Shaping a minibinder against dihydrolipoamide acyltransferase

A tryptophan stood out on the target, dihydrolipoamide acyltransferase from Pseudomonadota. The only one in the chain, it lay in a long loop containing several prolines and cysteines. A 65-residue minibinder was modelled with two helices against this loop and the neighbouring surface.

Target sequence: MTQLLEIRLPSMPECWESCGACGDEEVLVAEILISPGDQVQFDDPLITLETDKTTLDIPSPYSGVVVDLHIAVGDPIGEGDLILRLRRG

Starting binder: PFRFDIENLEDPEVREIFREHYPRFLQHIREQLGGGEASEEQIDGEFYIFYRYFRARYRARKAAQ

The predicted pose of the binder on its target:
């Protein structure tokens, strides 16, 4: 039996001026590129996020099958929020 | 299986940041996963998402300057 893995939006350990990646801009789910039941591979894009500054994707860190989604297009998403669950395989 | 390795990061500026702050970033990742029970695969995967998110935000901030 394979492990069920959670994929979350990362949180920053501390915001400090020299880190270069910290900021308070809102992050919205712009696109969802996969559906429950889809097989994904390492580095496949799962969702696209949008901020005032840029658009970015969240890639899969594992190969596996998408179990469920916990976000929807247009949702604001915060650090540590669950995006989806993946069954490794 | 994927292994997260700072020396393989393609962005040299982000690679240096990760090299400098590795112990803090690793501790942060372990805390997010519930301490010492997370597998190596979970730690590496979480680190990869963290790197991709960090890199994207870092590049956006640099472009805005």
């Amino acid at each position: 039996m394979t492990q069920l893995l959670e994929i979350r939006l990362p949180s920053m350990p501390e915001c400090w001026e020299s880190c270069g990646a910290c900021g308070d801009e809102e992050v919205l789910v712009a696109e969802i590129l996969i559906s429950p039941g889809d097989q994904v591979q390492f580095d496949d894009p799962l969702i696209t996020l949008e901020t005032d500054k840029t658009t970015l994707d969240i890639p899969s860190p594992y190969s596996g099958v998408v179990v469920d989604l916990h976000i929807a297009v247009g949702d604001p998403i915060g650090e540590g929020d669950l995006i989806l669950r993946l069954r490794r395989g | 299986p994927f292994r997260f390795d700072i020396e393989n990061l393609e962005d040299p500026e982000v690679r240096e940041i990760f090299r400098e702050h590795y112990p803090r970033f690793l501790q942060h990742i372990r805390e997010q996963l519930g301490g010492g029970e997370a597998s190596e695969e979970q730690i590496d995967g979480e680190f990869y998402i963290f790197y991709r998110y960090f890199r994207a935000r870092y590049r956006a901030r640099k472009a805005a300057q």

All structures and outcomes here were computed, and none was confirmed by experiment. Each step introduced several mutations into the parent sequence, meaning the best binder so far, so explanations involving any single mutation are inferences.

Step 1 combined Arg24Lys in helix 1 with Phe54Arg and Arg57Met in helix 2, and predicted binding deteriorated relative to the parent sequence. Lysine preserved the salt bridge to target Glu14. Position 54, however, left target Met12 and Cys19 for Trp16, and the uncharged Met57 lost a salt bridge to target Glu25 and a hydrogen bond to the Gly23 backbone. The helix 2 changes seemed the likelier cause, and the set was dropped.

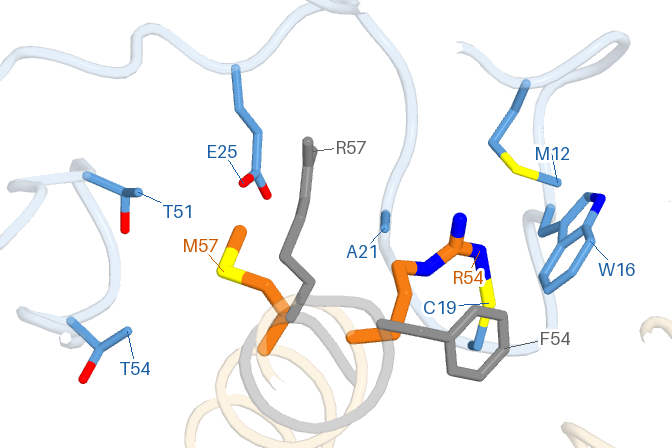
Arg57Met and Phe54Arg, with old side chains in gray and new ones in orange, near target Met12, Trp16, Cys19 and Glu25 in blue. Each close-up shows one of several predicted models, with close polar atoms joined by dashes; the text goes by what most predictions agree on, which may be fewer bonds.

With His21Asn, Glu41Asp and Tyr48His in step 2, the complex was predicted to form about as readily as before. Binder Asn21 no longer rested on target Trp16. In helix 2, Asp41 left target Tyr62 but still paired with Arg88, while binder His48 retained tyrosine's hydrogen bond to target Asp43. Conserving the charge and the polar ring apparently sufficed, but the parent sequence was not replaced.

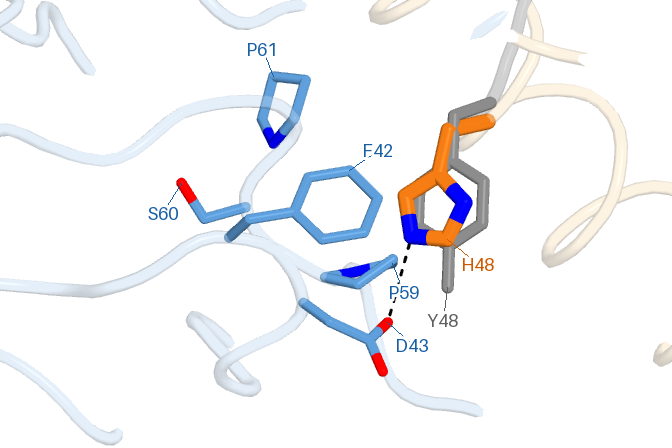
Tyr48His beside target Phe42, Asp43 and Pro59.

In step 3, Gly45Ala, Phe50Tyr and Arg57Gln made a poorer predicted binder and were discarded. Alanine put a methyl group against target Pro61 and Tyr62, which glycine had only grazed. Binder Tyr50 hydrogen-bonded to the backbone of target Ser11 but gave up packing on Met12 and Pro13, and binder Gln57 lost the salt bridge to target Glu25. The new hydrogen bond probably could not repay those losses.

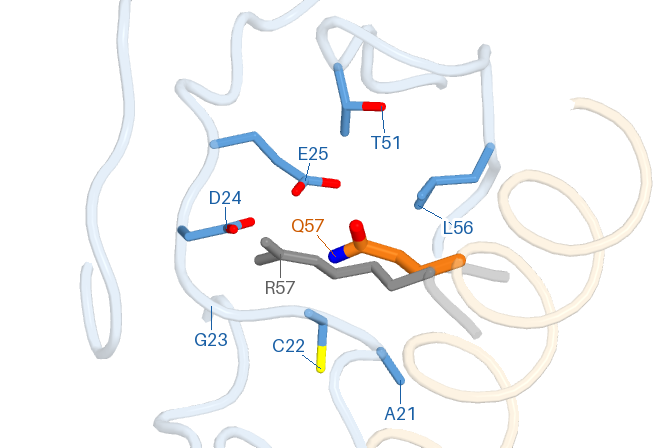
Arg57Gln among target Ala21, Cys22, Glu25 and Leu56.

Step 4 brought Tyr58Gln, Ala60Lys and Arg61Tyr to the end of helix 2, and estimated affinity fell below that of the parent sequence, which was retained. Position 58 shifted from target Gly20 to Cys19, and position 60 stayed on target Thr54. Binder Tyr61 lost arginine's hydrogen bonds to the backbone of target Gly20 and Cys22, although the contacts did not establish which change mattered.

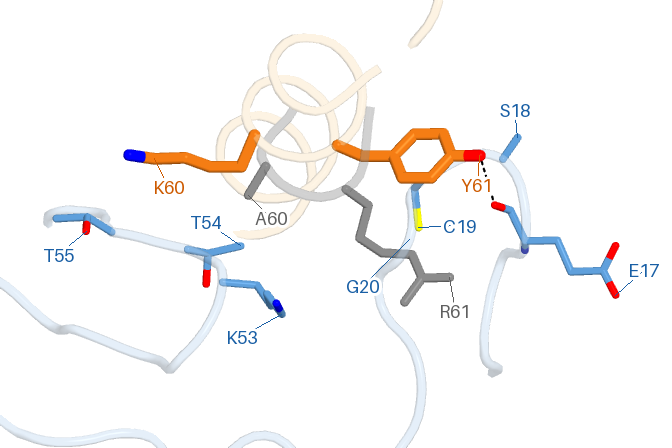
Arg61Tyr and Ala60Lys near target Cys19, Gly20, Lys53 and Thr54.

Given His21Leu and His28Trp in step 5, the binder was expected to bind worse, and neither was kept. Leucine still lay against target Trp16. Tryptophan covered the same stretch as histidine, target Ser11 to Pro13, but without its hydrogen bonds to the serine's side chain and backbone. Binder Gln32 lost its bond to that serine too, suggesting that this part of helix 1 needed well-placed polar atoms more than a larger ring.

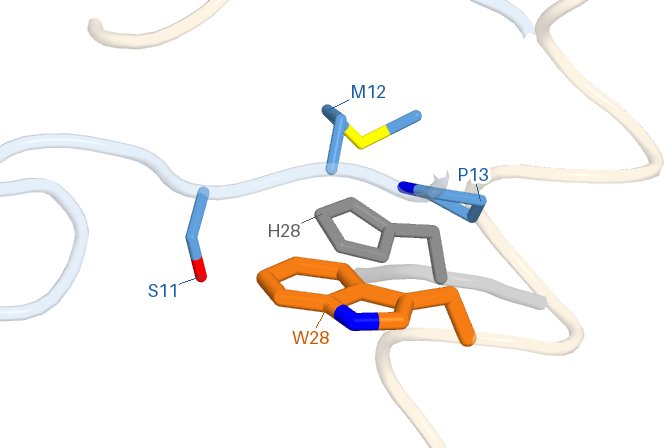
His28Trp against target Ser11, Met12 and Pro13.

Step 6 paired His28Val with Ile49Glu; predicted binding deteriorated sharply, and the pair was rejected. The binder could not be placed reliably on the target, leaving no new contacts to interpret. On chemical grounds, valine could not replace histidine's hydrogen bonds to target Ser11, and glutamate would have brought a charge to the nonpolar rings of target Pro10 and Pro61.

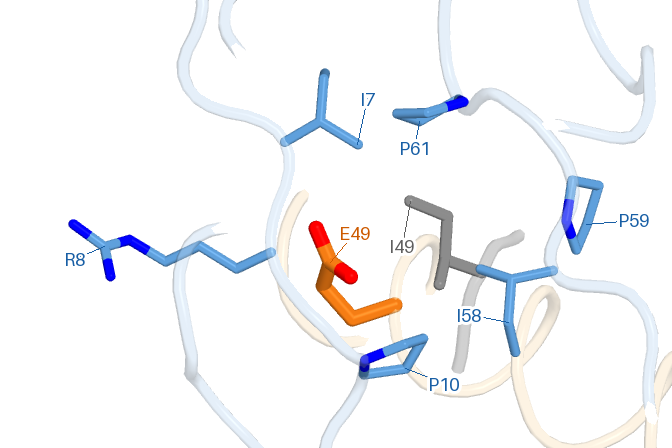
Ile49Glu with target Pro10, Ile58, Pro59 and Pro61.

After Glu46Asp, Ile49Leu and Arg61Ile in step 7, the complex was expected to form about as readily, so the parent sequence stood. Binder Asp46 hydrogen-bonded to target Tyr62, and leucine stayed on target Pro10 while trading Pro61 for Pro59. Binder Ile61 exchanged arginine's hydrogen bonds for packing on target Cys19, Gly20 and Lys53. Those bonds thus looked dispensable, a warning against blaming step 4 on their loss alone.

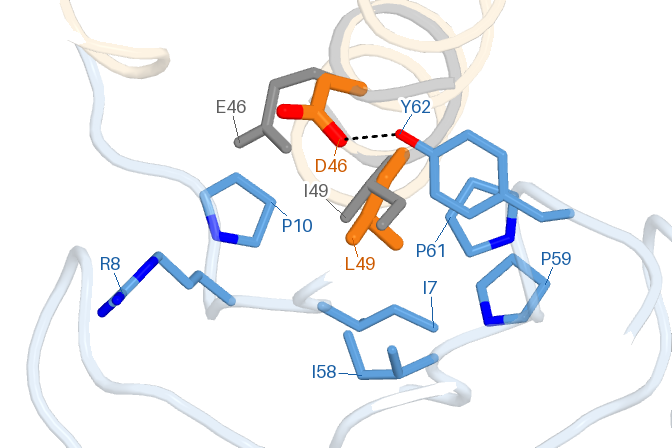
Ile49Leu and Glu46Asp near target Pro10, Pro59, Pro61 and Tyr62.

In step 8, Gly45Glu and Arg57Pro made a far poorer predicted binder and were set aside. No trustworthy arrangement of the complex emerged. Glutamate may have been too large for the space beside target Pro61 and Tyr62. Proline could not pair with target Glu25 and, lacking a backbone amide hydrogen, may also have distorted helix 2.

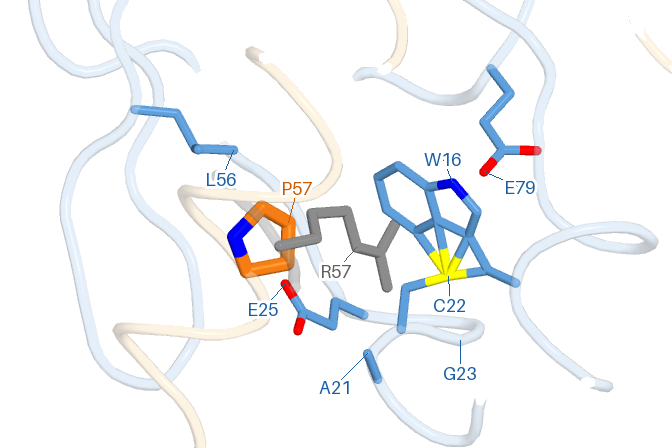
Arg57Pro with target Ala21, Gly23, Glu25 and Leu56.

The step 9 variant, Glu41Asp with Gln42Leu, had a higher estimated affinity than the parent sequence and replaced it. Aspartate kept the salt bridge to target Arg88. Leucine retained glutamine's contact with target Leu5 and its backbone hydrogen bond to Tyr62, and added packing against Tyr62 and Arg88. The backbone of binder Glu46 also gained a bond to target Tyr62. Since Glu41Asp had appeared in a neutral set, leucine's broader nonpolar contact was the more plausible source of the gain.

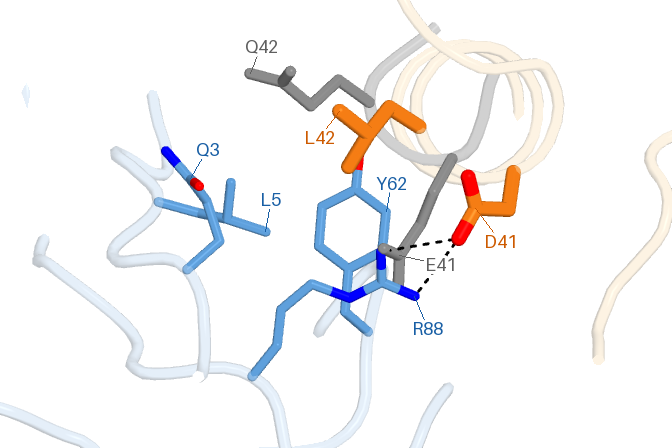
Gln42Leu and Glu41Asp beside target Gln3, Leu5, Tyr62 and Arg88.

Given Phe2Pro and Arg61His in step 10, the binder was expected to bind better, and both were carried forward. In the binder's N-terminal loop, Pro2 stayed on target Phe42, while binder Pro1 newly reached target Phe42 and Tyr62. At position 61, hydrogen bonding moved from the backbone of target Gly20 and Cys22 to that of Glu17 and Ser18, with histidine lying along Ser18 to Gly20. A closer fit at either end of the chain could have been responsible.

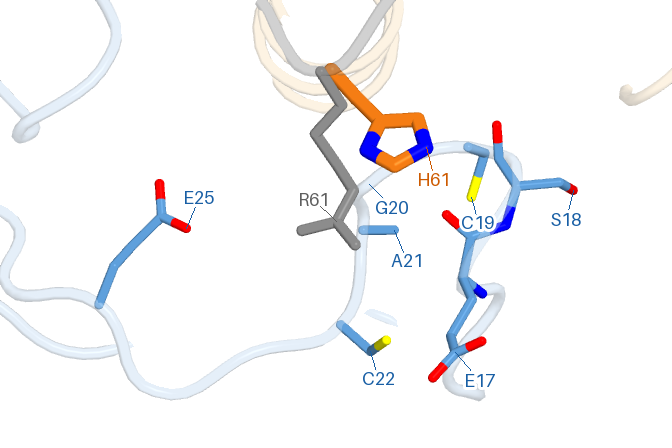
Arg61His along the target loop from Glu17 to Cys22.

Step 11 introduced Tyr48His, Ile49Leu and Tyr58Phe; predicted binding improved, and all three joined the parent sequence. Histidine kept only the contact with target Phe42, giving up Asp43 and Pro59. Leucine exchanged target Ile58 for Pro59 while holding Pro10 and Pro61, and phenylalanine touched target Ser18 as well as Cys19. Elsewhere, binder Ile17 reached target Trp16, and binder Tyr53 hydrogen-bonded to target Glu79. The first two mutations had each appeared in neutral sets, so the benefit may have come from Tyr58Phe or from the combination.

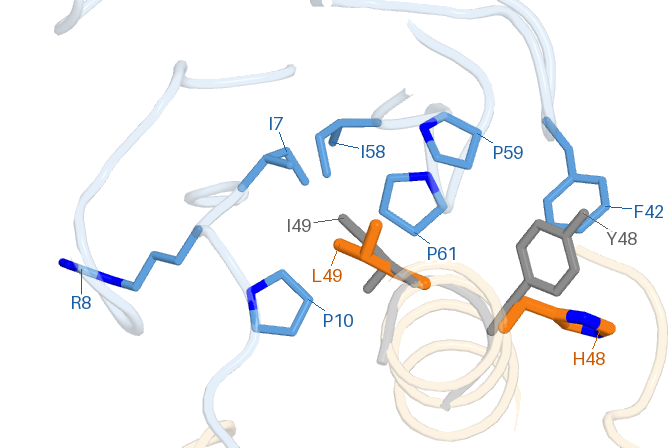
Ile49Leu and Tyr48His near target Pro10, Phe42, Pro59 and Pro61.

With Gly45Val and His48Met in step 12, the complex was predicted to form much less readily, and the parent sequence stayed. Methionine, like histidine, rested on target Phe42. Valine pressed against target Pro61 and Tyr62, while binder Asp41 lost target Arg88 and binder Leu42 lost target Leu5 and its hydrogen bond to Tyr62. Added bulk at position 45 probably wedged the start of helix 2 away from the target.

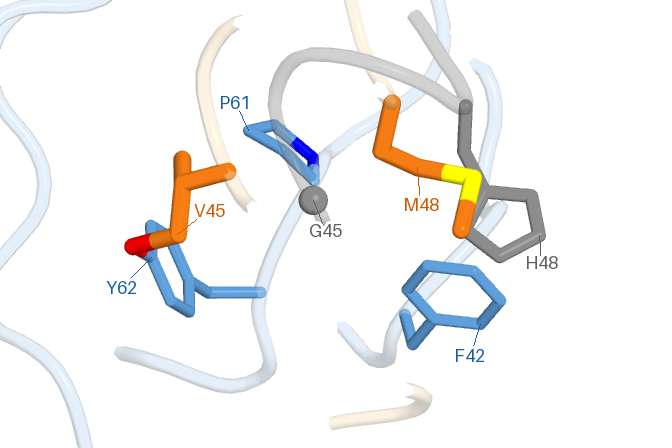
Gly45Val and His48Met beside target Phe42, Pro61 and Tyr62.

In step 13, Asp41Phe, Gly45Ile and Phe54Ala made a much poorer predicted binder and were not retained. Phenylalanine replaced the salt bridge to target Arg88 with packing. Isoleucine met target Pro61 and Tyr62, and binder Leu42 suffered the same losses as in step 12, again suggesting crowding. Alanine still touched target Met12 but fell short of Trp16 and Cys19, which the ring had covered.

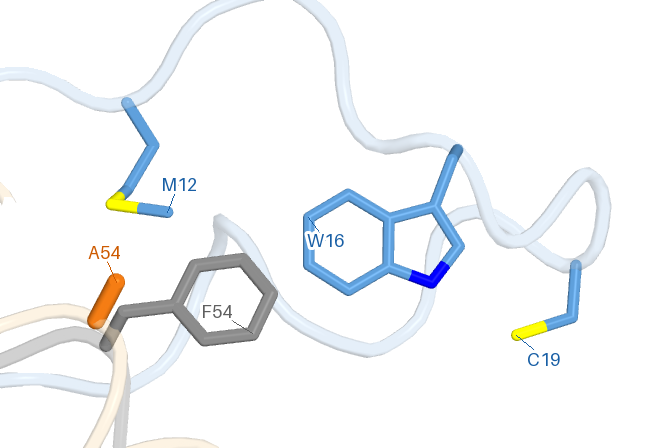
Phe54Ala with target Met12, Trp16 and Cys19.

The step 14 variant, carrying Phe25Pro, Glu46Asp and Tyr53Phe, had an estimated affinity far below that of the parent sequence and was dropped. Proline lost the contact with target Pro13 and may have disrupted helix 1. Binder Phe53 remained on target Leu9, Pro10 and Met12 but lacked the hydroxyl that had bonded to Glu79. Aspartate added a hydrogen bond to target Tyr62 and, having been tolerated in step 7, was the least likely culprit.

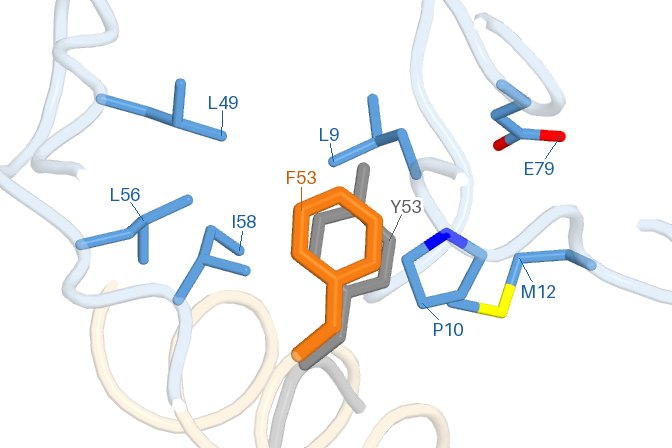
Tyr53Phe among target Leu9, Pro10, Met12, Leu56 and Glu79.

Given Ala56Thr and Phe58Arg in step 15, the binder was expected to bind much as before, and the parent sequence was unchanged. Threonine took over alanine's contact with target Leu56, while arginine kept target Cys19 but lost Ser18. Both positions seemed able to accommodate a more polar side chain.

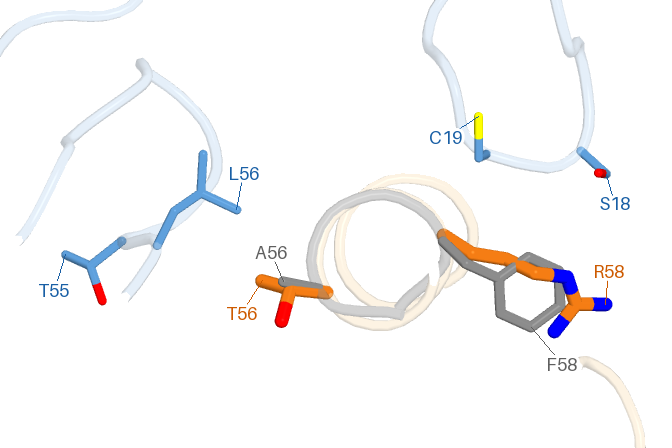
Phe58Arg and Ala56Thr near target Ser18, Cys19, Thr55 and Leu56.

Step 16 introduced Arg24Asp and Phe54Glu; predicted binding deteriorated, and neither was adopted. Aspartate turned the salt bridge with target Glu14 into a close approach of two negative charges. Glutamate at position 54 kept target Met12 but lost Trp16 and Cys19, and binder Tyr53 lost its hold on target Met12 and Glu79. Repulsion and reduced nonpolar packing were both plausible costs.

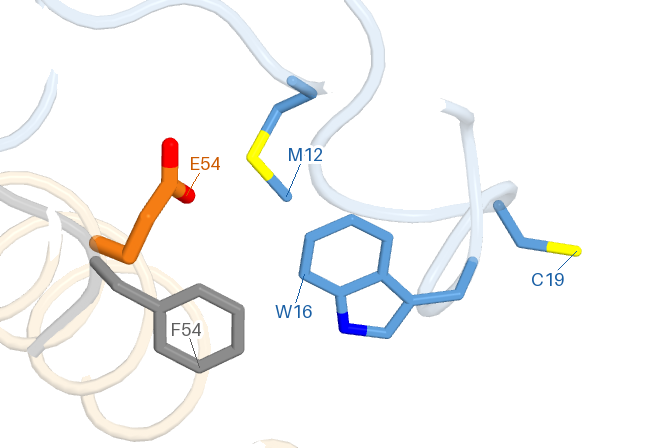
Phe54Glu beside target Met12, Trp16 and Cys19.

After Glu46Asn, Phe50Arg and Arg52His in step 17, the complex was predicted to form far less readily, so the set was discarded. Position 46 lost its backbone hydrogen bond to target Tyr62. Binder Arg50, like tyrosine in step 3, bonded to the backbone of target Ser11 but left Pro13. Binder His52 traded a salt bridge with target Asp43 for hydrogen bonds to Asp57, and binder Ile17 and His21 both left target Trp16. A charge at the nonpolar position 50 may have unsettled the packing of both helices.

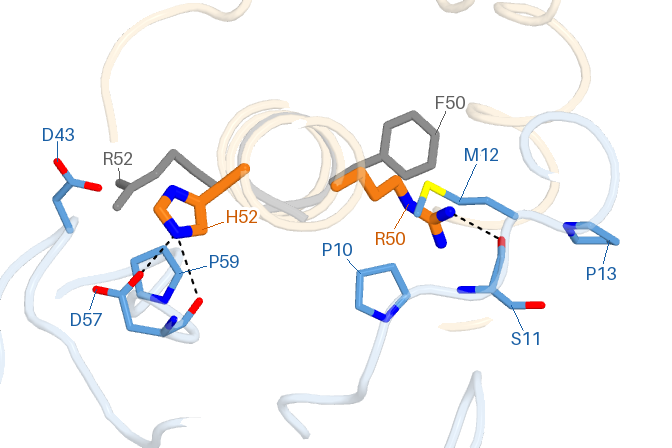
Phe50Arg and Arg52His near target Ser11, Met12, Pro13, Asp43 and Asp57.

The best design was the one from step 11, carrying Phe2Pro, Glu41Asp, Gln42Leu, Tyr48His, Ile49Leu, Tyr58Phe and Arg61His. Its predicted binding was far better than that of the starting binder, and its interface was modelled with confidence.

Final binder: PPRFDIENLEDPEVREIFREHYPRFLQHIREQLGGGEASEDLIDGEFHLFYRYFRARFRAHKAAQ

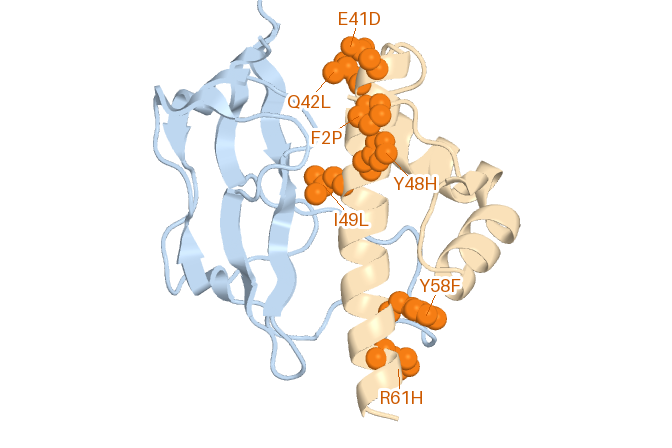
The final complex, with the target in pale blue, the binder in pale orange and side chains that differ from the start as orange spheres.

Taken together, the predictions favored a nonpolar centre on the binder: Leu49 against the target's prolines, and aromatic rings at positions 25, 50, 53 and 54 over the target loop from Leu9 to Cys19. Around it they favored matched polar partners, with binder His28 and Gln32 at target Ser11, an acid at position 41 facing target Arg88, and positive charges at positions 24, 52 and 57 facing target Glu14, Asp43 and Glu25, respectively. Binder Leu42, Pro2 and His61 accompanied gains toward the edges, while positions 48, 56 and 58 allowed some variety.

The predictions also favored glycine at binder position 45, where every larger residue tried belonged to a losing set. They disfavored proline at helical positions 25 and 57, charges at positions 49, 50 and 54, and an acid next to target Glu14. Although no mutation was tested alone, the designs that fared best in prediction kept the aromatic centre intact and adjusted the packing around it.